# Tuning a minibinder against a PadR-family protein

A tryptophan sits on a helix at this binding site, offering a broad, flat ring to any partner. Nearby are tyrosines, a proline and an arginine-rich pair of strands. They belong to a PadR N-terminal domain-containing transcription regulator from a Candidatus Aenigmatarchaeota archaeon.

The target: MQREMYGTIFPLERGVSREEERRLVNELLDFIILSELYRGRMHGYALMKNIKRKFGYNPGTSRVYPTLWQLERKGYITSERIEANGRLRRVYELTKRGRLIFSFISRELESMLRKMKSISPAEKWYRRLLLDTSNFSLKG

The starting binder, a helical protein of 91 residues: DEEIEEYEELIFDSFEAFFDLKRELEEKKEEGKGELTEEDKELLEMGNKMDVIFDKYDIFGDKETYEKLRKEISIEELKEFVDALDKRLKQ

A model of the two together, with the target as the first chain:
Amino acid sequence: MQREMYGTIFPLERGVSREEERRLVNELLDFIILSELYRGRMHGYALMKNIKRKFGYNPGTSRVYPTLWQLERKGYITSERIEANGRLRRVYELTKRGRLIFSFISRELESMLRKMKSISPAEKWYRRLLLDTSNFSLKG
Amino acid sequence: DEEIEEYEELIFDSFEAFFDLKRELEEKKEEGKGELTEEDKELLEMGNKMDVIFDKYDIFGDKETYEKLRKEISIEELKEFVDALDKRLKQ
């Protein structure tokens, strides 16, 4: 999904601090993790690297790993420890339930955003009037 | 570079193993088997120290960040910690 949180999708808003952006990432961390794992299974290093790349902010292992554990206890993700080159790593993957929940939440958020931005027929008429008046005033 | 990437991966390996240890210790406590060994106390102390160190820095930072981190905990110390955690978790 090109409109998902890649690269410049979250440009820094004028007047919004770095701290406020960090708090948003932290408040949505479970959804962000589900979003990443929806794209494919990965280990925690890759997950955190992707989050940093997309949002310019590293939430830290102290936030990410407890969130992963909670998602696993809820049955939305599963994990498996694998050994490679003498190192143990845990690979995370969405369960079927996790995929369904992520898809549902994604659609509901899109619907909610449309409703919050929607303009009633009366408001739409009024906005057209204001635009027409503004253009008239600029000439005047 | 390659050395910086190895250091980053060791950081994440250590945190993952550390979290697995905390998970195990919590499960033992729930089962009424929650005595901490001296080894467990030492590993918890080191892991908590590392949390403090790595909260100071963006560990995905540039080379300057890497050089500062290495002064706080060397790659050798990090390898030893990961190895100790892995050994403990296999018990």

Every structure here, and every verdict on binding, came from computation rather than measurement. Each mutant was made from the running best and compared with it, and all mutations were in the binder.

## 1. D20Q/R23W/F60E

From what the model said, D20Q/R23W/F60E likely diminished binding. D20 had formed salt bridges with the target's R81 and R90, R23 had lain against its W69, and F60, in a binder loop, had nestled among its Y45, M48, K49, K52 and N58. The mutant had no reliable pose, and no single mutation could be blamed.

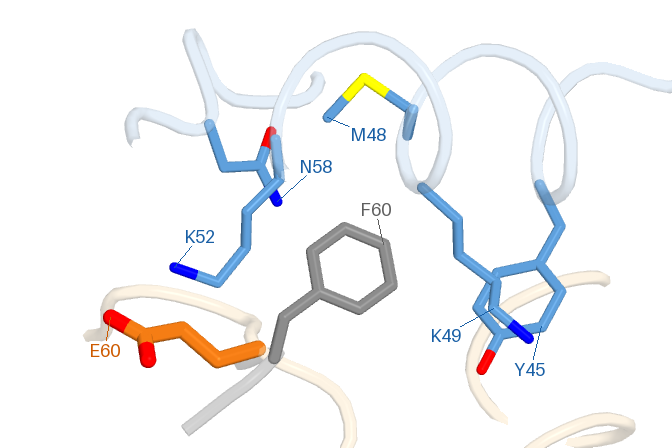
F60E near the target's Y45, M48, K49, K52 and N58, with the old side chain gray, the new one orange and target residues blue. Here and below, any dashes link polar atoms that lie close in one sampled model; only those that persist from model to model count as bonds in the text.

## 2. D13T

So here's the deal with D13T: predicted binding was about the same. This helix 1 position traded a salt bridge with the target's R89 for contact with its R87, suggesting the charge was dispensable.

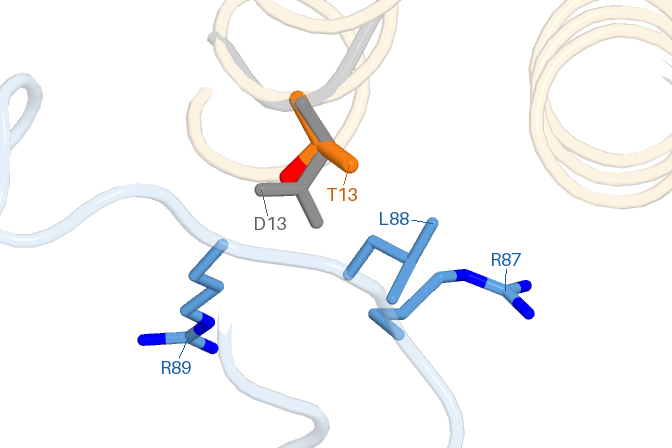
D13T beside the target's R87, L88 and R89.

## 3. D20E

The D20E mutant was predicted to engage the target about as strongly as the running best. The longer acid kept the salt bridge to the target's R90 but lost the one to R81, apparently at little cost.

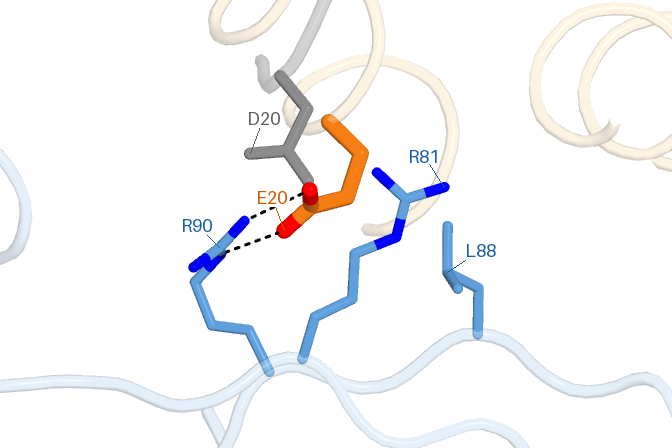
D20E with the target's R81, L88 and R90.

## 4. F12L

According to the model, F12L likely left binding unchanged. On helix 1, phenylalanine had touched the target's Y45, M48 and T61, while leucine touched Y45 and Y65. A smaller hydrophobic group seemed adequate.

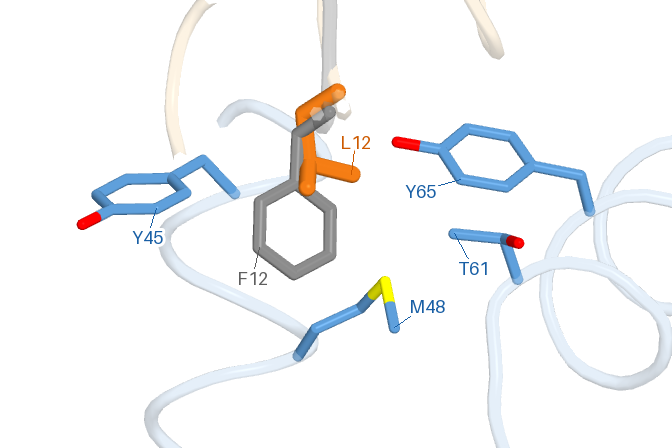
F12L among the target's Y45, M48, T61 and Y65.

## 5. L89W

With L89W, computed binding stayed about level. The helix 4 leucine had only grazed the target's R81. Tryptophan rested against both R81 and L88, but the added contact brought no clear benefit.

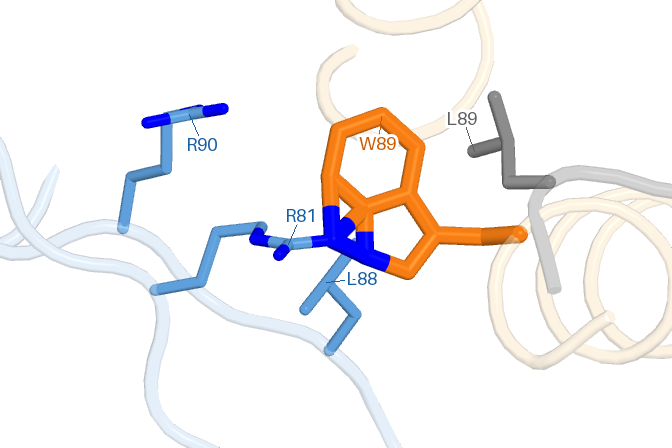
L89W next to the target's R81, L88 and R90.

## 6. E16Y

E16Y was predicted to grip the target less strongly than the running best. E16, midway along the binding face of helix 1, had touched the target's Y65 and R90 and hydrogen-bonded to Y92 and the R90 backbone. The mutant could not be placed with confidence; perhaps a bulky ring disrupted this polar network.

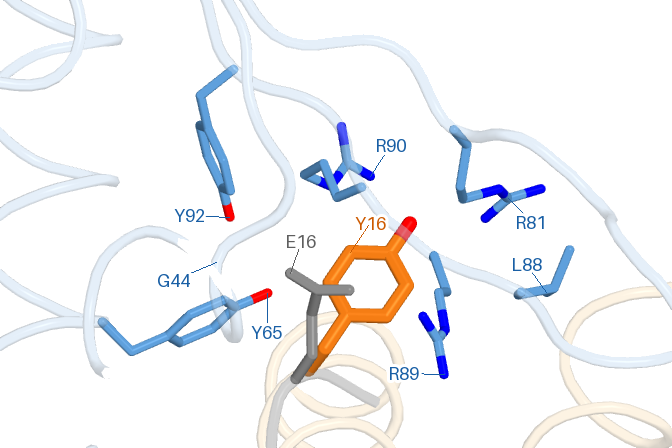
E16Y amid the target's Y65, R89, R90 and Y92.

## 7. E8K/F60R/D86F

The model indicated that E8K/F60R/D86F likely weakened binding greatly. E8 had hydrogen-bonded to the target's Y45, and D86 had touched its L88. Replacing F60 with arginine risked repulsion from the target's K49 and K52, but with several mutations and no trustworthy pose, the cause stayed open.

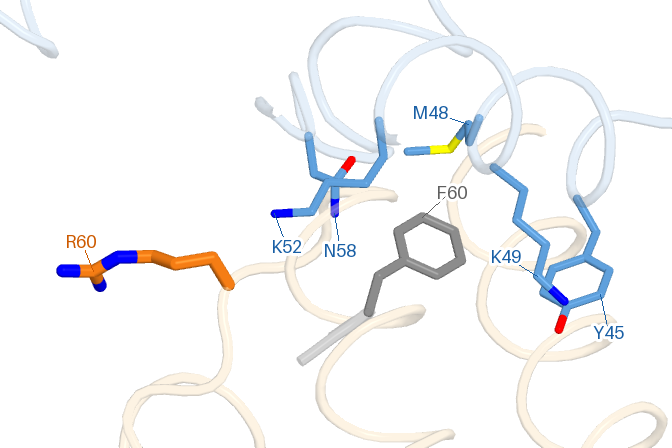
F60R, laid onto the earlier design's pose, with the target's Y45, M48, K49, K52 and N58.

## 8. E16D

Here's the story with E16D: predicted binding improved, and it became the running best. Aspartate kept the hydrogen bond to the target's R90 backbone and bonded to Y65 in place of Y92. The shorter, less flexible acid may have fitted this polar spot more neatly.

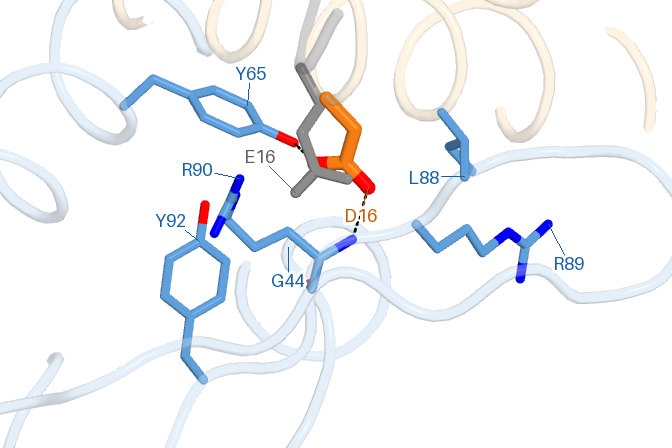
E16D near the target's Y65, R89, R90 and Y92.

## 9. D13A

The D13A mutant held the target about as well as the running best, by prediction. D13 had by now paired with the target's R87 and R89, whereas alanine only brushed R87. As with threonine, the charge was hardly missed.

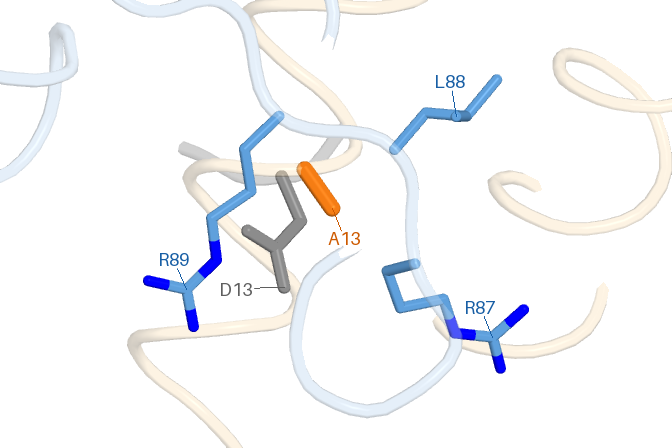
D13A facing the target's R87, L88 and R89.

## 10. R23F/E31K/D51T

From what the model said, R23F/E31K/D51T likely enhanced binding, and all three mutations were carried forward. R23 had formed a salt bridge with the target's E72 but sat near the like charge of its R90. Phenylalanine kept contact with the target's W69 and added Y65 and P66, a patch of rings that plausibly suited an aromatic partner.

On helix 2, T51 settled against the target's S62, which D51 had only skimmed. Position 31 made no lasting contact either way. The credit belonged to the set.

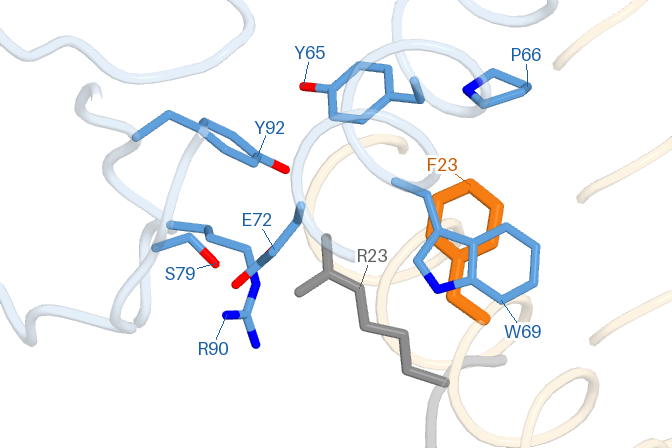
R23F by the target's Y65, P66, W69, E72 and R90.

## 11. F12G/D16Y/L89E

For F12G/D16Y/L89E, the prediction was far worse binding. Glycine gave up F12's packing against the target's H43, Y45 and R89. Y16 touched a broad patch but lost aspartate's hydrogen bonds, while E89 gained a salt bridge to the target's R81. The losses presumably outweighed the gains, though their shares could not be separated.

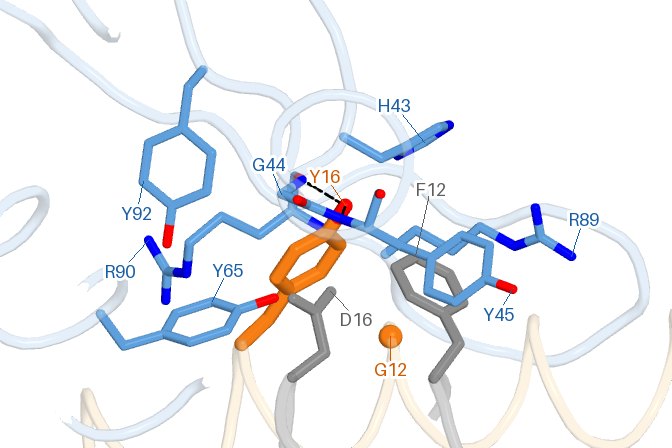
D16Y and F12G with the target's H43, Y45, Y65, R89, R90 and Y92.

## 12. F15V

The F15V mutant was predicted to engage the target more strongly than the running best, and replaced it. Both side chains touched the target's T61 and Y65, so local contacts did not explain the gain. The smaller residue may have let the binder reseat: its E24 now paired with the target's R81, and its D86 and K90 met the target's R87 and L88.

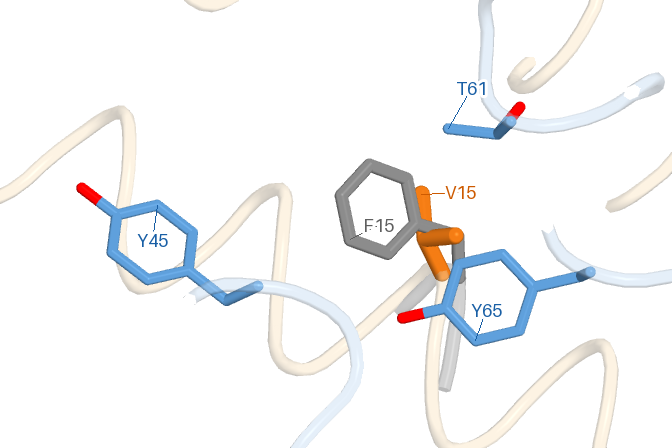
F15V beside the target's Y45, T61 and Y65.

## 13. F23I

According to the model, F23I likely diminished binding sharply. Isoleucine still reached the target's W69 but lost Y65 and P66, and the binder's F19 slipped off the target's T61. A short, branched side chain apparently could not span the patch.

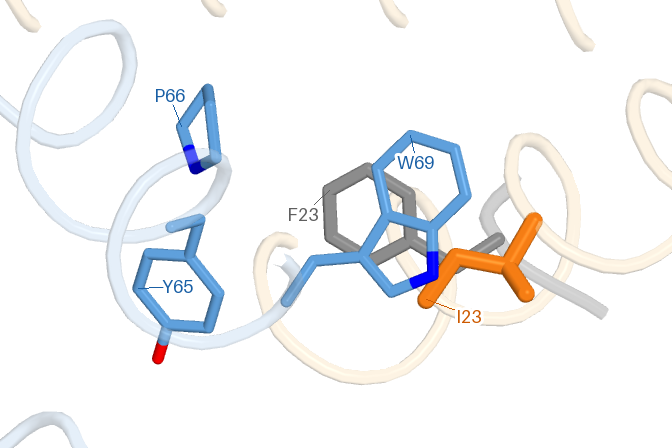
F23I against the target's Y65, P66 and W69.

## 14. D16V

So here's the deal with D16V: it was expected to bind worse. Valine touched the target's L88, but lost contact with R89 and could not make aspartate's hydrogen bond to the R90 backbone. Small size alone did not seem enough here.

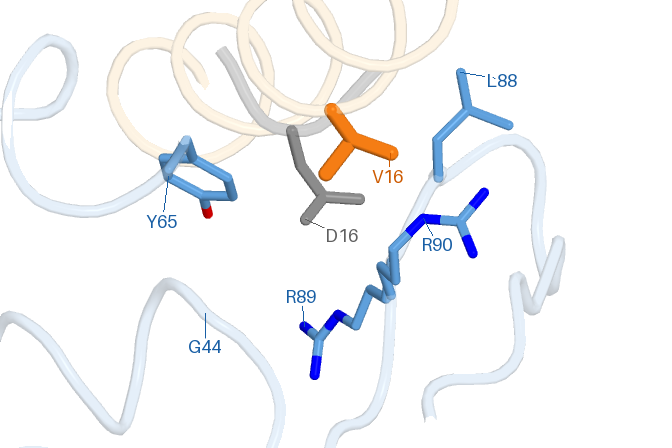
D16V near the target's Y65, L88, R89 and R90.

## 15. E24F

E24F engaged the target about as strongly as the running best in the prediction. The salt bridge from helix 1 to the target's R81 vanished and phenylalanine found no steady partner, so that bridge probably contributed little.

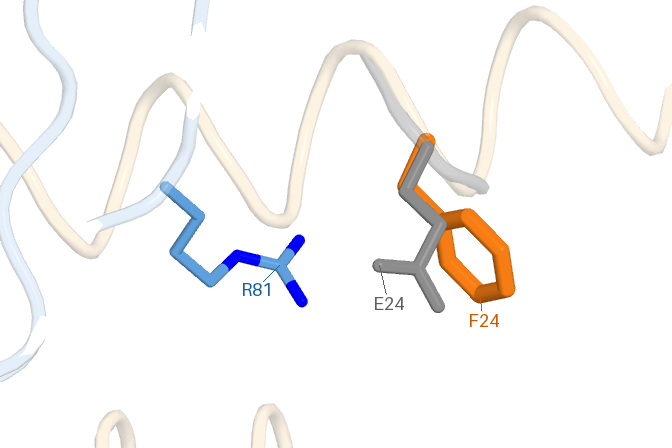
E24F and the target's R81.

## 16. F23L

The model suggested that F23L likely weakened binding. Like isoleucine, leucine kept only the target's W69, and the binder's E26 and E27 also lost their hold on that tryptophan. The drop was milder than with isoleucine, but again pointed to the value of a broad ring.

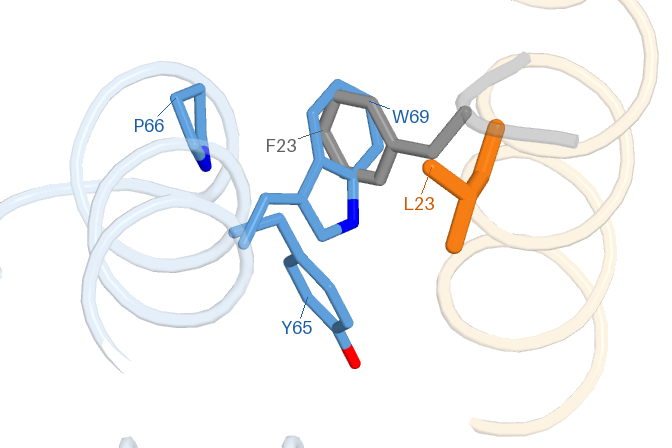
F23L alongside the target's Y65, P66 and W69.

## 17. E8D

With E8D, predicted binding came out about the same. E8, early in helix 1, had by now drifted to the fringe of the target's Y45. Aspartate hydrogen-bonded to it and paired with the target's K49, but contacts lost elsewhere, including the binder's K90 with the target's L88, may have offset this.

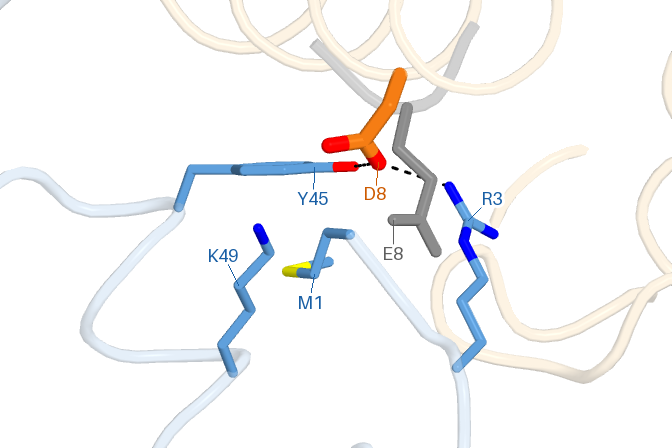
E8D with the target's M1, R3, Y45 and K49.

## The overall best design

The best design carried F15V/E16D/R23F/E31K/D51T. It was predicted to bind far better than the start, with a confidently modelled interface.

Its sequence: DEEIEEYEELIFDSVDAFFDLKFELEEKKEKGKGELTEEDKELLEMGNKMTVIFDKYDIFGDKETYEKLRKEISIEELKEFVDALDKRLKQ

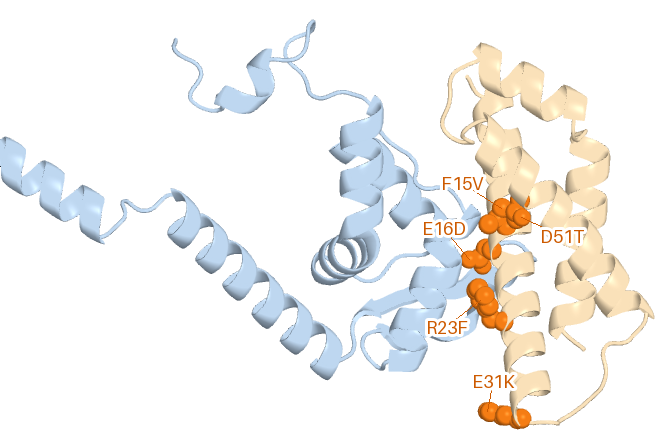
The whole final complex, with the target pale blue, the binder pale orange and side chains that differ from the start as orange spheres.

## What this target wants

The predictions favored an interface carried by binder helix 1, with the clearest preferences at positions 23 and 16. Phenylalanine at 23 covered the target's Y65, P66 and W69, next to the binder's F19. Aspartate at 16 hydrogen-bonded to the target's R90 backbone. Valine beat phenylalanine at 15, while 12 accepted either phenylalanine or leucine.

In the final model, the binder's D20 paired with the target's R81 and R90, its D55 hydrogen-bonded to the target's T61 and S62, and its F60 lay against the target's Y45 and M48. These looked worth keeping, though F19 and D55 were never mutated, and F60 never alone.

The predictions argued against isoleucine or leucine at 23 and tyrosine or valine at 16. Glycine at 12 and a charge at 60 were suspect, but appeared only in combinations. Single mutations at 8, 13, 24 and 89 changed little, so covering the target's ring patch and satisfying its backbone seemed to matter more than collecting salt bridges.